# Fitting a nanobody to a deaminase domain

How does one protein grip another whose surface mixes greasy side chains with charges of both signs? Our target, a CMP/dCMP-type deaminase domain-containing protein, poses that problem across a patch of helices and strands. Covering its leucines is favorable, but stripping water from nearby charges costs energy unless they find new partners.

The target sequence is: MADETIVLNQLDEARLARQLKWDRRFLEIAQKVADWSKDPSTKVGTIIIDRNNRLVSTGYNGFPQGVLDLPERYNDRNAKYSMIIHSELNAIIFAKRDLRGYTLYSYPLQPCDRCAGPIIQTGIKRCVAPPCPPDKDTRWQKSFQVAQTMFKEAGVRLDLIELSPKYLGGISA

The starting binder, a nanobody, is: QVQLVESGGGLVQAGGSLRLSCAASGSISSLYGMGWYRQAPGKQRELVAAIVYVTRIEYADSVKGRFTLSRDNAKNTVYLQMNSLKPEDTAVYYCNVIDEPKYWGQGTQVTVSS

Folding the sequences together gives this model.
């Protein structure tokens, strides 16, 4: 096993580049998992990674297993919010193991205030997600601020990083 | 084409301040994992400040407390505020991405006189 417990306080480009490379890779996996969601408006994907960069669990937002995915439920805000399970909670539940010290990646949104509590209680030590777009609803922004406060107080590191285009400079967007 | 253009260098007395700018052009409008590097004559280019995550910036020990990296995503620009400058800070300063591929520009000369 590599000794991952020694943390250098000095600036180390190789370490930063390697961390960024893996964080982008894992966010891309979370993005793919998000595509599996049946929610027509907001598709969110989560993965959980152990201390050795191994994939432990995946989850996307959706109704629980066996609850019918009727289109009218997804199109009814009240029914959807009552029945939907957030991608983070699904990933935690499906992991079926101790998650202390693990890293959670969510895409395209950071964990909300309702998911921050369960994440903290699992012992997950780091969350990685894209930053919230500035045009998101004020309720979402306030929820994310509450989650950030909870993570800071509980010692859970939250790293926000924008997922770059796959081919910089060569692709017409 | 991705291009990074550095500006804001100049001649300054020890103890002075300069603010460097790094303007990104084209398709790199959403900068990820950016750093400021410097290269003194005859020396290898070294990373002095890095922003990998929106919320966290890391500095080399030699500049910590004196240099401040910031981003303005609306202007596609990264800045380096350099305070309490020392003659040892004399170098050509470059910005670039931390990851590959690199997009080296011409840099901006900072000269700190005694």
């Amino acid at each position: 096993m590599a000794d991952e417990t020694i943390v250098l306080n000095q600036l180390d480009e190789a370490r930063l580049a390697r961390q960024l490379k893996w964080d982008r890779r894992f966010l891309e996996i979370a993005q793919k998992v998000a595509d599996w969601s049946k929610d027509p408006s907001t598709k969110v994907g989560t993965i959980i990674i152990d201390r050795n960069n191994r994939l432990v669990s995946t989850g996307y937002n959706g109704f629980p297993q066996g609850v019918l995915d009727l289109p009218e439920r997804y199109n009814d805000r009240n029914a959807k919010y009552s029945m939907i399970i957030h991608s983070e909670l699904n990933a935690i539940i499906f992991a079926k193991r101790d998650l202390r010290g693990y890293t959670l990646y969510s895409y395209p949104l950071q964990p909300c205030d309702r998911c921050a509590g369960p994440i903290i209680q699992t012992g997950i030590k780091r969350c990685v997600a894209p930053p919230c777009p500035p045009d998101k609803d004020t309720r979402w922004q306030k929820s994310f601020q509450v989650a950030q406060t909870m993570f800071k107080e509980a010692g859970v590191r939250l790293d926000l990083i924008e997922l770059s285009p796959k081919y910089l400079g060569g692709i017409s967007a | 084409q991705v291009q990074l253009v550095e500006s804001g260098g100049g001649l300054v007395q020890a103890g002075g301040s300069l603010r460097l700018s790094c303007a990104a052009s084209g398709s790199i409008s959403s900068l990820y994992g950016m750093g400021w590097y410097r290269q003194a004559p005859g020396k290898q280019r070294e990373l002095v400040a890095a922003i990998v995550y929106v919320t966290r910036i890391e500095y080399a020990d030699s500049v910590k407390g004196r240099f401040t990296l910031s981003r303005d995503n609306a202007k596609n620009t990264v800045y380096l505020q350099m305070n309490s400058l020392k003659p040892e800070d004399t170098a050509v300063y470059y910005c670039n991405v931390i990851d590959e591929p690199k997009y080296w520009g011409q840099g901006t000369q900072v000269t700190v006189s005694s």

Residues are numbered sequentially along each chain, not by an antibody scheme. Each variant is compared with the parent sequence, the best design so far. All structures and effects on binding here are computed, not measured.

## 1. R56L

Problem: Binder R56, in the CDR2 loop, forms a salt bridge with target D159 while lying against the like-charged R157. Should we expect R56L to leave binding intact, or change it?

Solution: The prediction is a change for the worse. Leucine only grazes target R157, and binder V54 loses contact with target P131. Attraction to D159 probably outweighs repulsion from R157, and R56 stays.

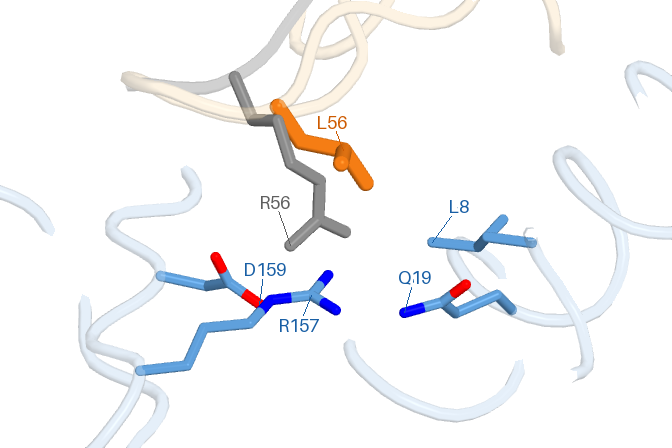
R56L near target Q19, R157 and D159, with the old side chain gray, the new one orange and target residues blue. Throughout, dashed lines are the polar contacts of just the one model drawn; some don't hold up in repeat predictions, and the text doesn't count them.

## 2. T55N

Problem: Next door, binder T55 rests against target L160. After T55N, how well does this nanobody bind?

Solution: Better than before, by prediction, so this variant becomes the parent sequence. Asparagine keeps the contact and hydrogen bonds to the backbone of target L158 and L160. A more polar side chain may suit this exposed strand.

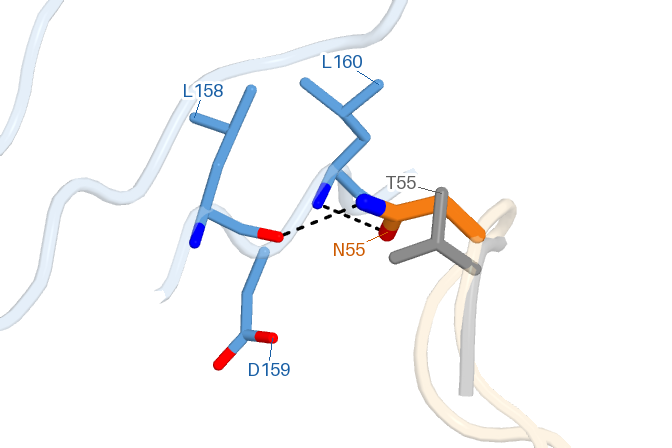
T55N beside target L158, D159 and L160.

## 3. V54A

Problem: Binder V54 touches target P131 and L160, and its backbone hydrogen bonds to that of L160. Does V54A improve or worsen binding?

Solution: Neither; the modelled effect is neutral, and valine stays. Alanine preserves the same contacts, plausibly because backbone pairing asks little of the side chain.

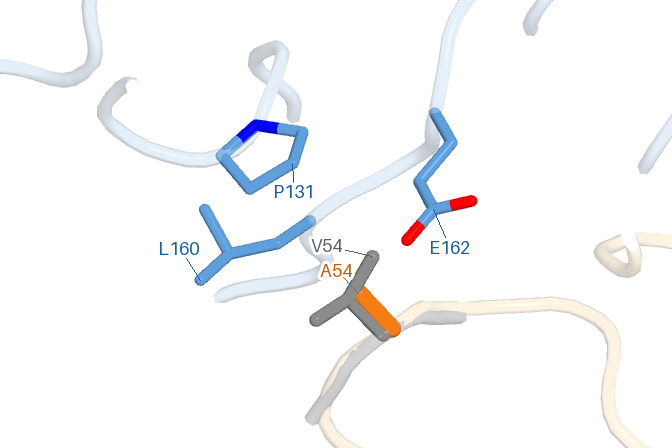
V54A with target P131, L160 and E162.

## 4. A50M

Problem: Binder A50, in CDR2, just brushes target L11 and L16. What happens to predicted affinity with A50M?

Solution: Predicted affinity falls, and the swap is dropped. Methionine finds no stable contact, the binder shifts, and its E58 loses a salt bridge to target R15. Despite contacts gained elsewhere, the extra bulk seems poorly accommodated.

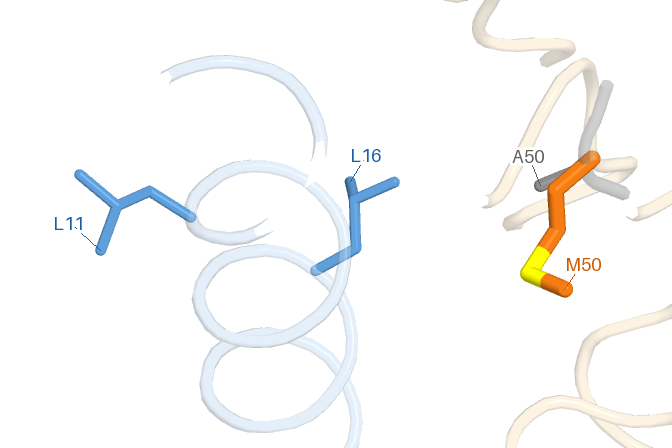
A50M near target L11 and L16.

## 5. R56M

Problem: In the current parent sequence, binder R56 lies against target R157, with no steady bridge to D159. Should R56M leave binding intact, or change it?

Solution: Expect a change for the worse, so arginine remains. Methionine only skims target R157 and D159. A long, neutral chain apparently cannot replace a positive charge near D159, even one that is loosely paired.

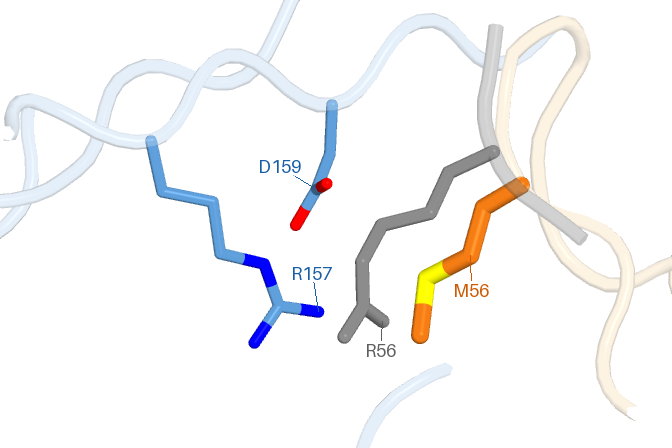
R56M beside target R157 and D159.

## 6. Y53Q

Problem: Binder Y53, in CDR2, hydrogen bonds to target Q19, D23 and R126 and nestles against Q19, D159, L160 and I161. How well does the Y53Q variant bind?

Solution: Far less well, by prediction, and it is discarded. Glutamine touches only target D159 and I161, the pose moves, and binder N55 loses its bonds to the target backbone. Tyrosine probably anchors the loop by spanning helix and strand.

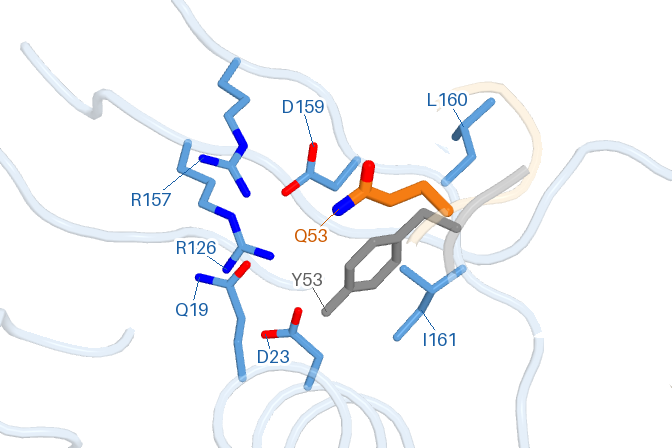
Y53Q among target Q19, D23, R126, D159, L160 and I161.

## 7. D99E

Problem: Binder D99, in CDR3, forms a salt bridge with target R24. Can you tell whether D99E helps or hurts binding?

Solution: It is predicted to do neither, so D99 stays. Glutamate keeps the bridge and reaches target A17 and L20, while a shifted pose pairs binder E58 with target R157. The retained charge may matter more than these additions.

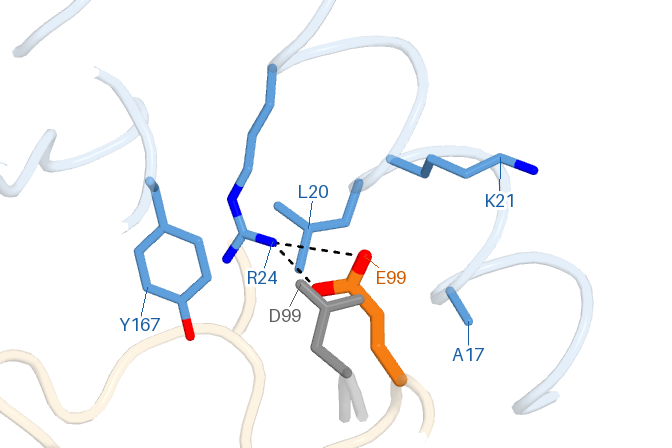
D99E with target A17, L20 and R24.

## 8. N55L

Problem: Binder N55 touches target L160 and hydrogen bonds to the backbone of L158 and L160. How does predicted affinity respond to N55L?

Solution: It falls, and asparagine is kept. Leucine still meets target L160, but its side chain cannot hydrogen bond. A purely greasy group is probably a poor neighbor for this stretch of polar backbone.

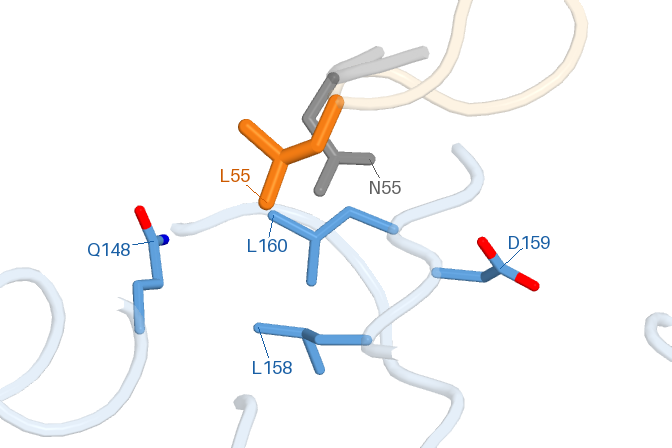
N55L beside target L158, D159 and L160.

## 9. E58W

Problem: Binder E58, in CDR2, makes a salt bridge with target R15. Would you expect binding to survive E58W unchanged?

Solution: No, predicted binding is far worse, and E58 stays. Tryptophan contacts target L8 and L16 and hydrogen bonds to the backbone of L11, but the pose shifts and binder L47 leaves L11. These new contacts apparently cannot repay the lost charge pair.

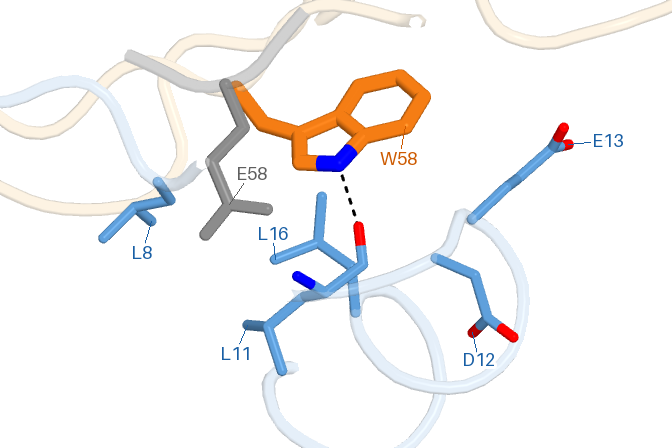
E58W near target L8, L11 and L16, with the old binder laid onto the new pose.

## 10. N55R

Problem: Return to binder N55 and its hydrogen bonds to the backbone of target L158 and L160. After N55R, how well does the nanobody bind?

Solution: About as well as before, by prediction, so the parent sequence stands. Arginine holds no steady contact, which suggests that asparagine's bonds are dispensable. New contacts, binder L31 with target E162 and binder Y53 with target L20, may compensate, but they do not clearly explain the result.

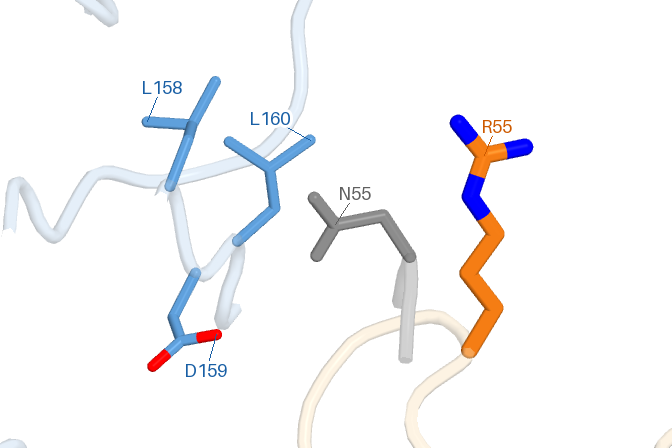
N55R with target L158, D159 and L160.

## 11. Y53D

Problem: Binder Y53 lies over target D159 while reaching Q19, D23 and R126. Does Y53D improve or worsen binding?

Solution: It greatly worsens predicted binding and is set aside. Aspartate loses tyrosine's hydrogen bonds and puts a negative charge beside target D159, while binder N55 releases the target backbone. Repulsion likely compounds the loss of the ring.

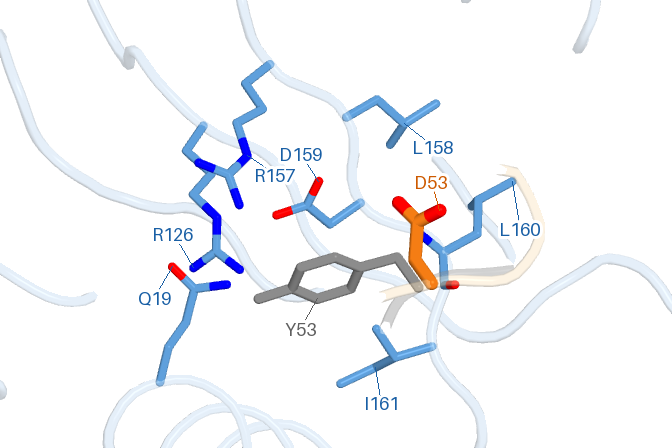
Y53D among target Q19, R126, D159 and L160.

## 12. Y53I

Problem: Binder Y53 also lays its hydrophobic ring along target D159, L160 and I161. What does Y53I do to predicted affinity?

Solution: Predicted affinity falls, so tyrosine remains. Isoleucine touches target D159 and I161 without the hydrogen bonds. The loss is milder than with glutamine or aspartate, suggesting that hydrophobic bulk does part of tyrosine's job.

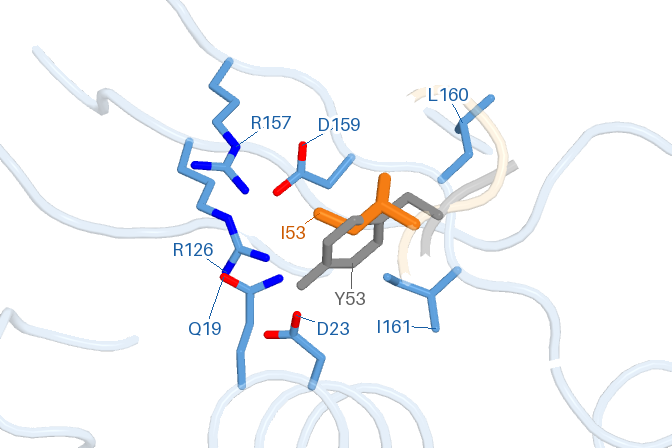
Y53I among target Q19, D23, R126, D159 and I161.

## 13. M34I

Problem: Binder M34, in CDR1, has no lasting contact with the target. Should we expect M34I to leave binding intact, or change it?

Solution: The prediction is a change for the better, and this variant becomes the parent sequence. Isoleucine has no lasting contact either, but the pose shifts. Binder S29 now hydrogen bonds to target E162, and binder Y32 meets target I161 and the E162 backbone, although CDR2 gives up some packing. The branched side chain may act indirectly, by repositioning CDR1.

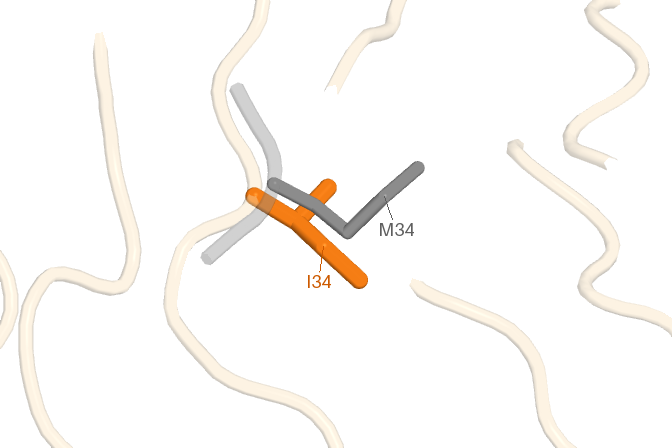
M34I, with no target residue close enough to be drawn.

## 14. R56Y

Problem: In this parent sequence, binder R56 bridges to target D159 and lies against R157. How well does the R56Y variant bind?

Solution: Much less well, by prediction, so arginine is retained. Tyrosine touches both residues but offers no charge, the pose moves, and binder S29 and S30 lose their hydrogen bonds to target E162. As with leucine and methionine, the missing positive charge is a likely cause.

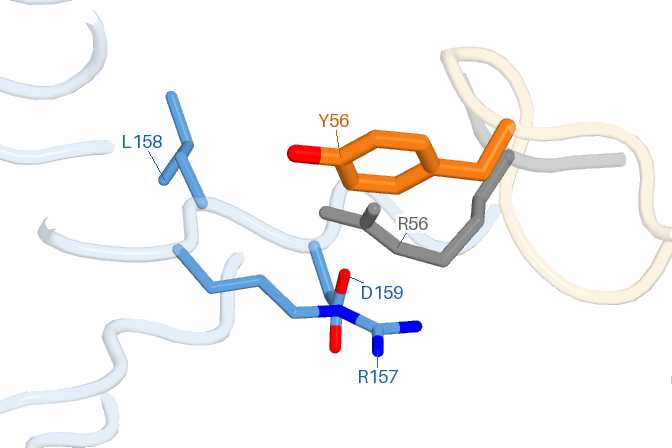
R56Y beside target R157, L158 and D159.

## 15. Y59T

Problem: Binder Y59, in CDR2, makes only glancing contact with target L11. Will Y59T improve or worsen binding?

Solution: It worsens computed binding, and Y59 stays. Threonine brushes target T5 through L8 as well as L11, and in the shifted pose binder S29 and S30 let go of target E162. The ring may help orient the binder, though its own contacts explain little.

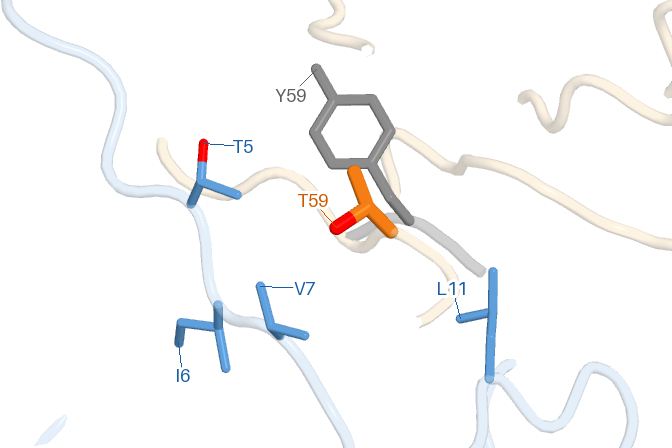
Y59T near target T5, I6, V7 and L11.

## 16. E58K

Problem: Binder E58 still pairs with target R15. How would you describe the change in predicted affinity from E58K?

Solution: Predicted affinity falls steeply, and glutamate is kept. Lysine rests against target L16, the salt bridge is gone, and the binder shifts, losing hydrogen bonds to target E162 and L158. Together with E58W, this suggests that R15 needs an acidic partner.

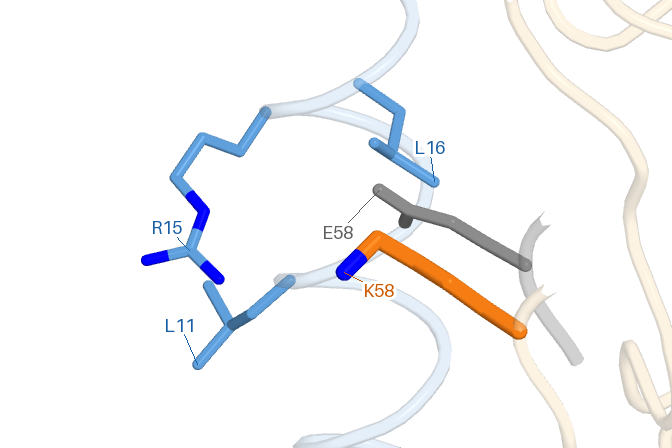
E58K with target L11, R15 and L16.

## What this target wants

The best design carries T55N and M34I. It is predicted to bind far better than the starting nanobody, with a confidently modelled interface.

Its sequence is: QVQLVESGGGLVQAGGSLRLSCAASGSISSLYGIGWYRQAPGKQRELVAAIVYVNRIEYADSVKGRFTLSRDNAKNTVYLQMNSLKPEDTAVYYCNVIDEPKYWGQGTQVTVSS

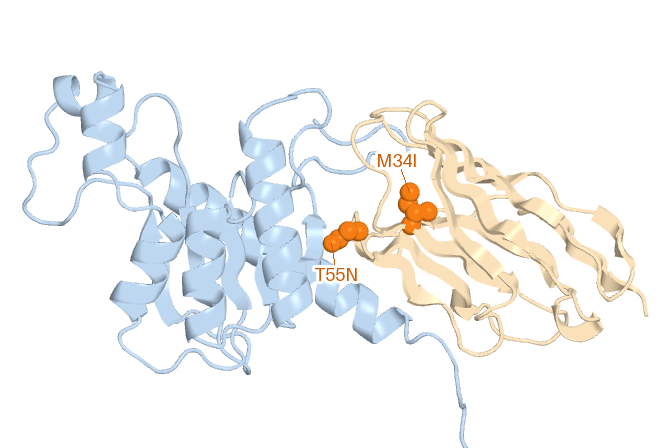
The final complex, with the target pale blue, the binder pale orange and the side chains from T55N and M34I as orange spheres.

The predictions favor an interface built around the binder's CDR2. They call for tyrosine at 53, whose ring and hydroxyl link a target strand to a helix, arginine at 56 near target D159, and glutamate at 58 facing target R15. At binder position 55, asparagine or arginine is preferred to threonine or leucine. Position 54, paired through its backbone, accepts valine or alanine, and position 99 accepts either acid opposite target R24.

Binder residues with little direct contact matter too: the predictions favor isoleucine over methionine at 34, alanine over methionine at 50, and tyrosine over threonine at 59. Above all, they argue against replacing the ring at 53, neutralizing 56, or removing or reversing the charge at 58, even when the replacement finds contacts of its own.